Client: The target is the regulator protein CheW from Thauera.

Target sequence: MNTATLEQVLALRGSVAAQIVEVDEPMAKLVVFELGGDRFALRGECVREILAGMPVFFVPGCPAQIEGVINLRGSVESVLRIDDALGFAPEKGEGARAMLLVEAAGIRSAIRVERVVDVRDVLESAIEPPPGALAEALQGVVCGIVGAADGPALLLDPALLFARHGGSAER

Starting binder: GLEERLRFVSNLSKDELIEAFREYAEWLYSRGLIDDDFFDFQMDYAEDTENGEQSPEMLRRFFRLLVRLTFEYFEEFMRERQ

Structure prediction before any mutation:
């Protein structure tokens, strides 16, 4: 239907070239990362920055989902315990090697990840509905799954993640 | 409530903001609620704001975040300031 159909229309172009309109398929930019031995993705427009790991300051009385705060070149940001939010055991990942500064629905927070795998473009149509047999913690925040040569990744909705598990909004 | 406290921080002048932020950091530290590293970070941040190396807007955002994350302690702090 897609490329083959378009190619068929283009093959006829010699006689009706001015009338042929190419169909652009929507693309999504994804930041793919690893946590708890699994792969996850976030839409690139929600990732403000990809960071090396940095010291996290403990903040007393924080909700359990908040690890603490970081100083990002003078911008102090909260750090969400993404492993806890997704139902993984704490400290199962080796010490965090990267962070993602994520913003969605007016909420901004950093998340600690084990490794950023790739930033890649995929077709929107390549993002499939979430698997039906997800753990409860994942069901509330996973909005899709995408396949790749290097293995599938679960697409997270950061607005749902923040709504369910917190994150600090500041304008 | 939280909104009232966030509004308090939002309405402080530069000098008031720096002073209130230092007071809260000292209050937290004196009660053993924050460690030496975080206390030093807060005091350095306040000093940098006073010296013009950090913007007052960024300090206000940090303070509002801190109020949000530590609300129950900030409520206690504010009552004791009375």
């Amino acid at each position: 239907m897609n490329t083959a159909t378009l190619e068929q229309v283009l093959a006829l172009r010699g006689s009706v070239a001015a009338q042929i309109v190419e169909v652009d398929e929507p693309m999504a930019k994804l930041v793919v990362f690893e946590l708890g031995g699994d792969r996850f993705a976030l839409r690139g427009e929600c990732v403000r920055e990809i960071l090396a790991g940095m010291p996290v300051f403990f903040v007393p009385g924080c909700p359990a989902q908040i690890e603490g705060v970081i100083n990002l070149r003078g911008s102090v940001e909260s750090v969400l315990r993404i492993d806890d939010a997704l139902g993984f055991a704490p400290e199962k990942g080796e010490g965090a090697r990267a962070m993602l500064l994520v913003e969605a629905a007016g909420i901004r927070s950093a998340i600690r990840v084990e490794r950023v795998v790739d930033v890649r473009d995929v077709l929107e149509s390549a993002i499939e509905p979430p698997p039906g047999a997800l753990a409860e913690a994942l069901q509330g925040v996973v909005c899709g799954i995408v396949g790749a040569a290097d293995g599938p990744a679960l697409l997270l909705d950061p607005a749902l993640l923040f709504a369910r598990h917190g994150g600090s909004a500041e304008r | 409530g939280l909104e009232e406290r966030l509004r308090f921080v939002s309405n402080l002048s530069k000098d008031e903001l720096i002073e209130a932020f230092r007071e809260y950091a000292e209050w937290l530290y004196s009660r053993g609620l924050i460690d030496d590293d975080f206390f030093d970070f807060q005091m350095d941040y306040a000093e940098d704001t006073e010296n013009g190396e950090q913007s007052p807007e960024m300090l206000r955002r940090f303070f509002r975040l801190l109020v949000r994350l530590t609300f129950e302690y900030f409520e206690e702090f504010m009552r004791e300031r009375q």

Consultant: Every structure and binding effect we discuss is a computational prediction, not a measurement.

Client: Binder residue A20, in helix 2, has no steady contact with the target. If we introduce A20L, should we expect the binder to improve?

Consultant: Yes, an improvement is expected, and A20L enters the baseline. Leucine makes no steady target contact either, so the interface doesn't explain the gain. The larger side chain may help the binder's own packing.

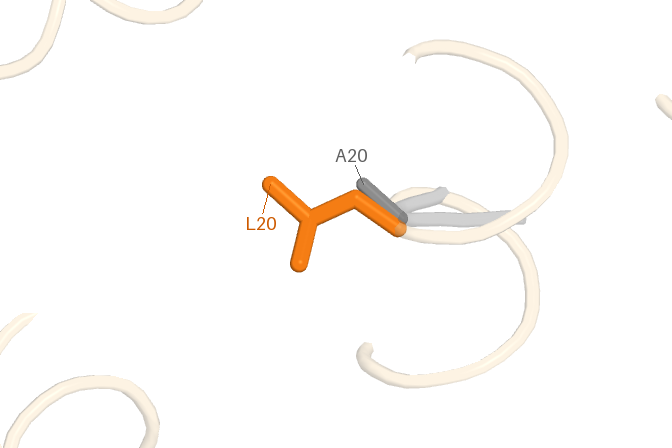
A20L, with the old side chain gray and the new one orange; target residues, blue in other close-ups, are too distant to appear. Throughout, dashed lines are the polar contacts of just the one model drawn; some don't hold up in repeat predictions, and the text doesn't count them.

Client: F38, in helix 3, rests against target F57, V59 and V69, while L65, in helix 4, meets target V76 and E77. Would swapping the baseline for the F38T and L65I variant improve it?

Consultant: No, a setback is predicted. T38 only grazes target F57 and F58, I65 lies against target E170 instead, and binder F41 loses target V76, although new contacts form elsewhere. Small, polar threonine probably covers the hydrophobic patch poorly, but either edit could be responsible.

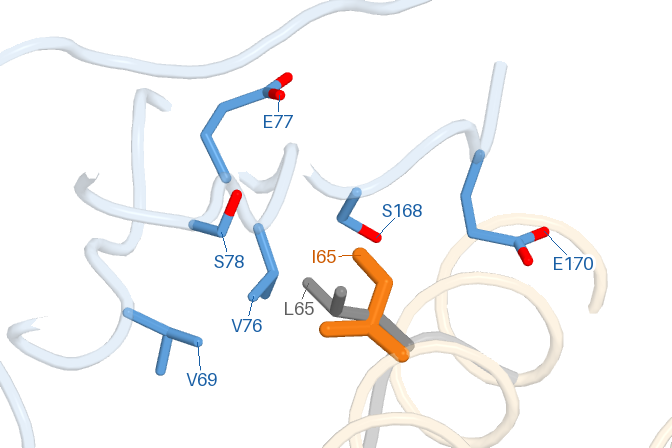
L65I with target V69, V76, E77, S78, S168 and E170.

Client: M58, in helix 4, lies against target S75. Is the M58K variant a stronger binder?

Consultant: Yes, it is predicted to be stronger, and we keep it. Lysine only brushes target R73, G74 and S75, but binder R61 and R64 gain contacts with target E170, including a hydrogen bond from R61 to its backbone. The benefit may be indirect, or a flexible, charged side chain may suit this polar edge.

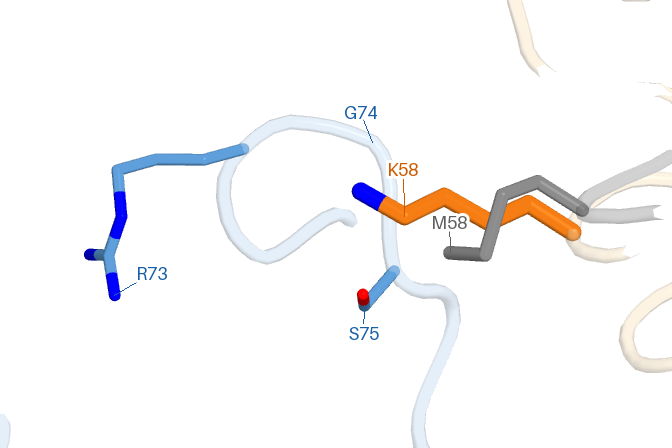
M58K with target R73, G74 and S75.

Client: Evaluate F38L by itself against the baseline, where the ring touches target F57, V59 and V69.

Consultant: It probably underperforms the baseline. Leucine holds target F57 and V59 but loses V69, and binder L33 and T70 come away from target P60. Hydrophobic character alone seems insufficient without the ring's reach.

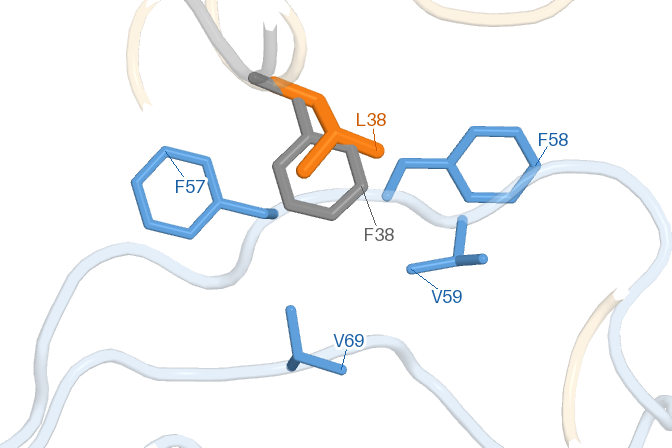
F38L with target F57, F58, V59 and V69.

Client: Y45, in helix 3, sits against target G74 and hydrogen-bonds to its backbone. If we make Y45F, do we lose affinity?

Consultant: Yes, predicted affinity falls sharply. Phenylalanine touches target G74 and V76, but has no hydroxyl to make the hydrogen bond. That bond probably anchors this part of the interface.

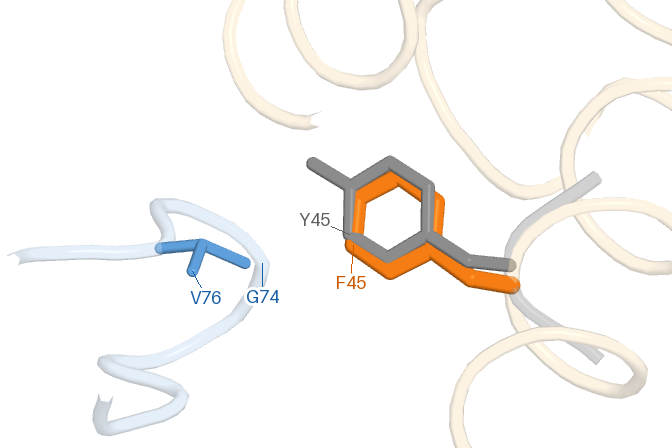
Y45F with target G74 and V76.

Client: In helix 4, L65 contacts target V76, E77 and S78, and L66 just reaches target V59. Determine whether binding rises after L65S with L66W.

Consultant: No, predicted binding falls steeply, and the binder can't be placed reliably on the target. Serine may strip away useful hydrophobic contact, or tryptophan may crowd its surroundings; the pair doesn't tell us which.

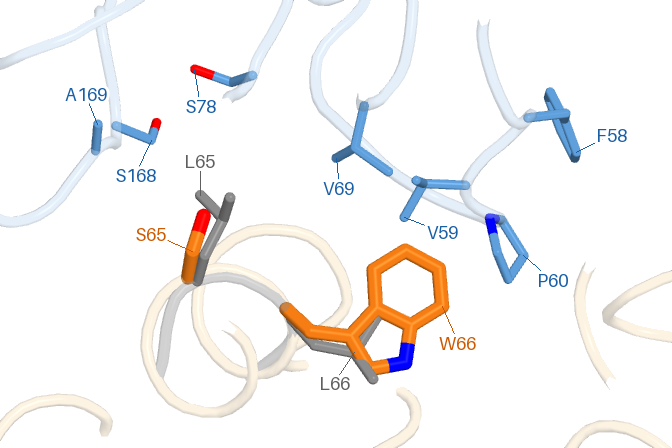
L65S and L66W overlaid on the earlier design's pose, with target F58, V59, P60, V69, S78, S168 and A169.

Client: K58 skims target R73, G74 and S75. Should we expect an improvement if we introduce K58H?

Consultant: No, expect a decline. Histidine adds a hydrogen bond to the backbone of target G74, and binder L69 gains target S168, so the contacts don't account for it. Lysine fares better than both methionine and histidine, perhaps because it is more comfortable facing water.

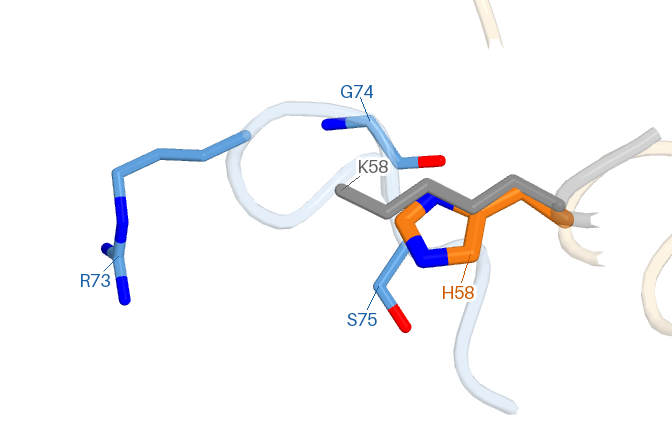
K58H with target R73, G74 and S75.

Client: Back to Y45, which touches and hydrogen-bonds to target G74. Would trading the baseline for the Y45N variant be an improvement?

Consultant: No, the prediction is a major setback, with no trustworthy bound arrangement. Asparagine can form hydrogen bonds, but it is probably too short to reach the same backbone, and it lacks the ring's surface.

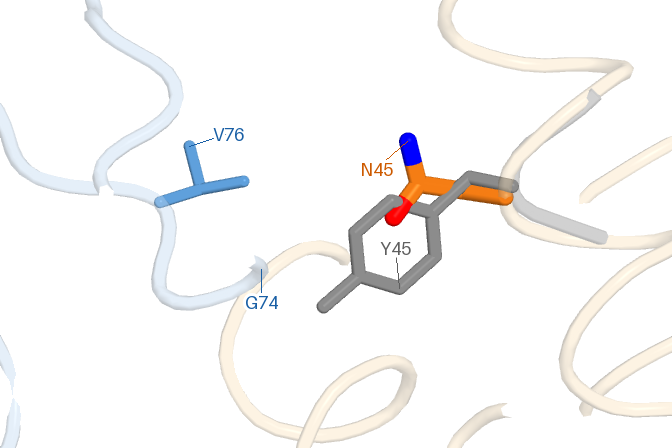
Y45N overlaid on the earlier design's pose, with target G74 and V76.

Client: F38 still covers target F57, V59 and V69. Is the F38W variant a stronger binder?

Consultant: No, it is predicted to be much weaker. Tryptophan keeps target F57 and V69 but loses V59. Binder F41 also loses target F57, and binder R61 its hydrogen bond to target E170. With smaller and larger replacements both faring worse, the site appears to fit phenylalanine's size and shape closely.

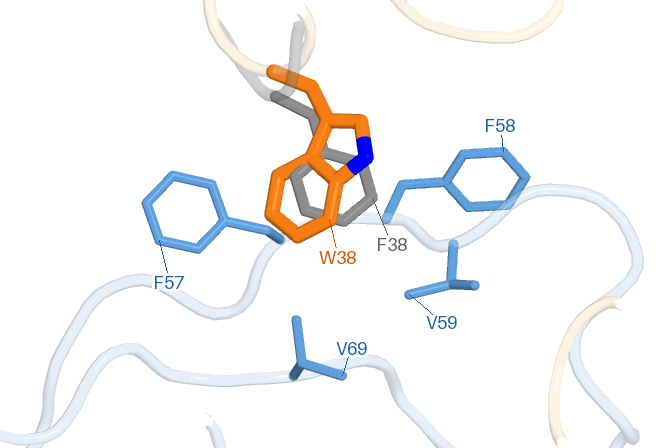
F38W with target F57, F58, V59 and V69.

Client: L66 has only glancing contact with target V59, and T70, in the loop after helix 4, leans on target P60. How does L66M with T70S compare with the baseline?

Consultant: It probably outperforms it, and both edits carry forward. Methionine settles against target V59, while serine only grazes V59 and P60. Binder L69 trades its packing against target C62 for a backbone-to-backbone hydrogen bond with it, and binder Y73 gains target G61. A flexible side chain and a smaller neighbor may let this target loop nestle closer, though neither edit can be credited alone.

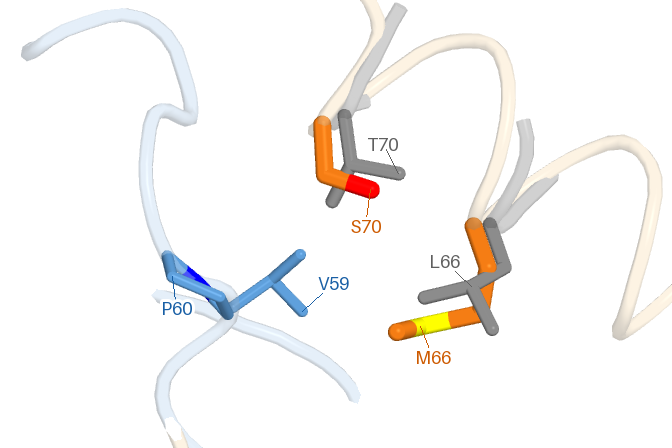
T70S and L66M with target V59 and P60.

Client: R68, in helix 4, forms a salt bridge with target E170, and touches target S168 and hydrogen-bonds to its backbone. Does R68Y cost us affinity?

Consultant: No, predicted affinity holds about level, so the baseline stays. Tyrosine hydrogen-bonds to the backbone of target G166 instead, and binder R61 loses contacts with target E170 and R171. These residues form the target chain's tail, which may be too mobile to reward any particular contact.

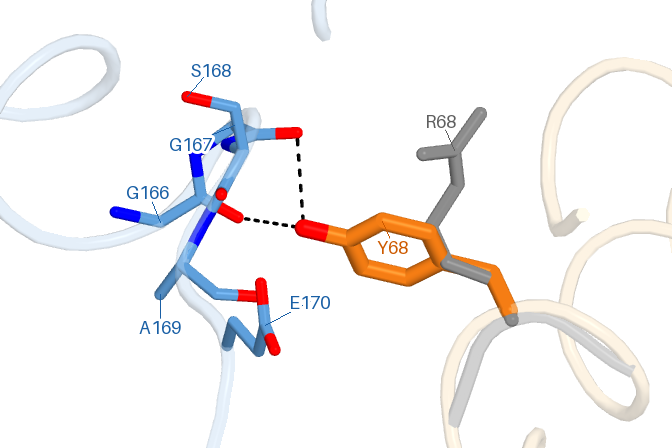
R68Y with target G166, G167, S168, A169 and E170.

Client: F41, in helix 3, sits against target F57, N71 and V76. R64, in helix 4, touches target E170 and forms a salt bridge with it. Does binding rise after F41Y with R64K?

Consultant: No, it falls in the prediction. Tyrosine keeps the ring's contacts and adds a hydrogen bond to target N71, but lysine has no steady partner, and binder R61 loses hydrogen bonds to the tail. Burying a hydroxyl may cost more than its bond returns, or losing the arginine may matter; the two edits aren't separated.

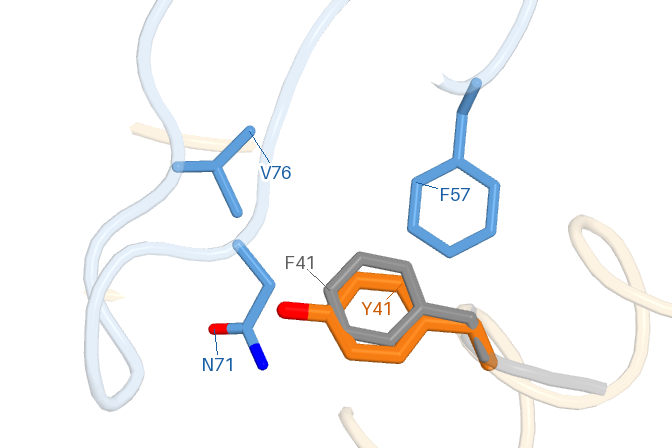
F41Y with target F57, N71 and V76.

Client: In the current baseline, Y45 hydrogen-bonds to target G74 and rests on target V76. If we introduce Y45L, should we expect an improvement?

Consultant: No, expect a large decline. Leucine makes no lasting target contact, and binder R61 and R64 lose some of their hold on the tail. Taken with phenylalanine and asparagine, this suggests the position needs a hydroxyl held out at the length of a ring.

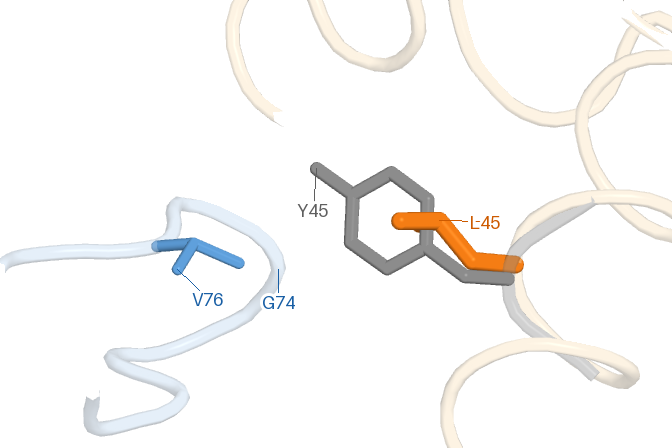
Y45L with target G74 and V76.

Client: L6, in helix 1, has no steady target contact, and Q54, in a loop, grazes target G74. Would switching to L6M with Q54N improve on the baseline?

Consultant: No, it is predicted to be a lateral change, and we keep neither. M6 just brushes target E170, N54 has no steady partner, and binder R61 loses its hydrogen bond to target R171. Both edits are conservative and peripheral, which probably explains the indifference.

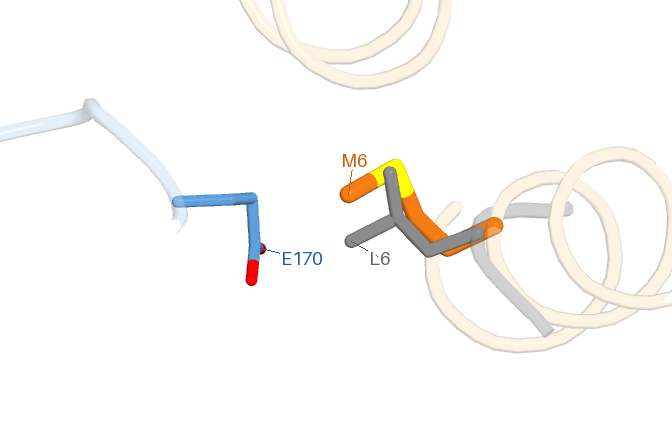
L6M with target E170.

Client: P56, at the start of helix 4, makes no steady contact with the target. Is the P56V variant stronger?

Consultant: No, it is expected to bind about as well, so proline stays. Valine also stays clear of the target, and the helix seems to tolerate either.

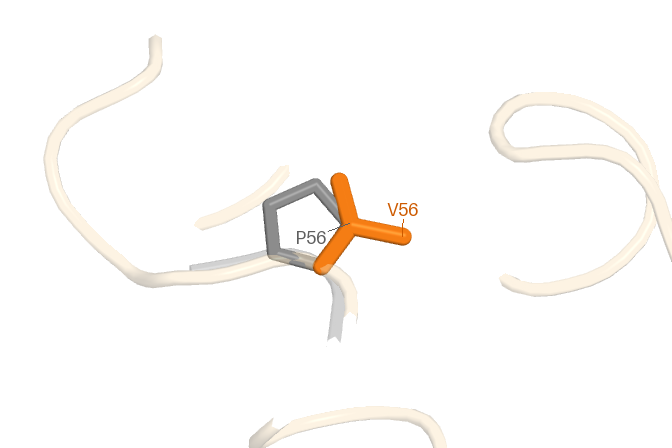
P56V, with no target residue near enough to draw.

Client: R61, in helix 4, hydrogen-bonds to the backbones of target V76, E170 and R171, and forms a salt bridge with target E77, though it lies near the like-charged target R108. R68 engages target S168 and E170. Evaluate R61S with R68S against the baseline.

Consultant: It probably matches the baseline, which stays. Neither serine has a steady target contact, and binder R64 no longer lies against target E170. Exposed polar contacts may add little over contact with water, and relieving repulsion from target R108 could offset some of the loss.

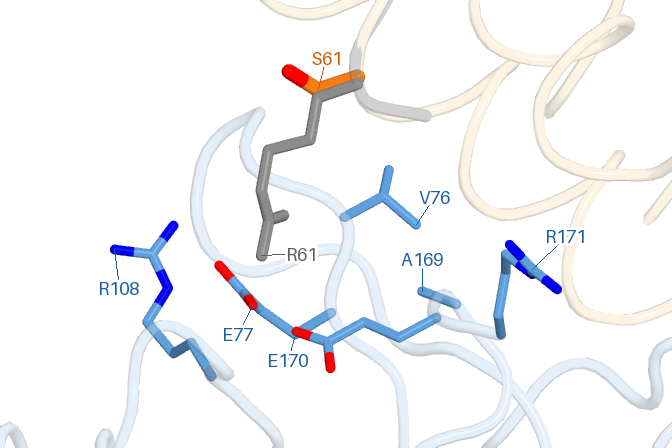
R61S with target V76, E77, R108, A169, E170 and R171.

Client: Which design is best overall?

Consultant: The one carrying A20L, M58K, L66M and T70S. It is predicted to bind far better than the starting design, with a confidently modelled interface.

Final sequence: GLEERLRFVSNLSKDELIELFREYAEWLYSRGLIDDDFFDFQMDYAEDTENGEQSPEKLRRFFRLMVRLSFEYFEEFMRERQ

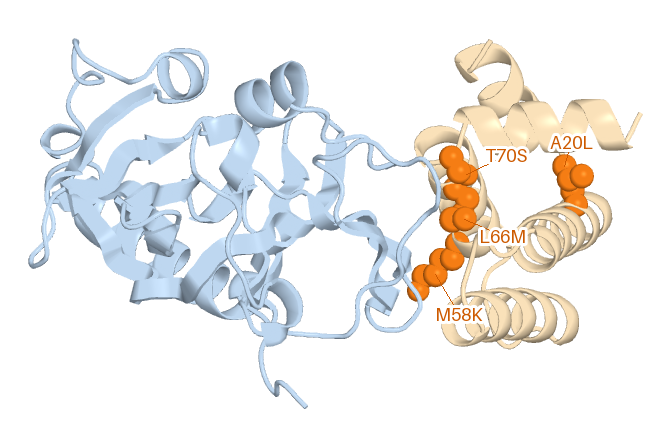
The final complex, with the target pale blue, the binder pale orange and side chains that differ from the start as orange spheres.

Client: What does this target want from a binder?

Consultant: The predictions favor a closely fitted hydrophobic face anchored by a hydrogen bond to the target's backbone. Binder position 38 wants phenylalanine against target F57, V59 and V69, and position 45 wants tyrosine reaching target G74. Binder F41, F62 and L65 gather around target V76, while L33, I34 and Y73 cover target P60. Of these, only F41 and L65 are varied, and only in paired edits, so their individual needs are less certain.

The predictions also favor M66 with S70 beside the target loop from V59 to C62, where binder L69 bonds to the backbone, along with lysine at 58 and leucine at 20. They argue against resizing F38, replacing Y45, or combining serine at 65 with tryptophan at 66. Extra polar contacts are no guarantee of progress: designs that add hydrogen bonds at 41 or 58 fare worse, while the arginines at 61 and 68 can be replaced together with little predicted change.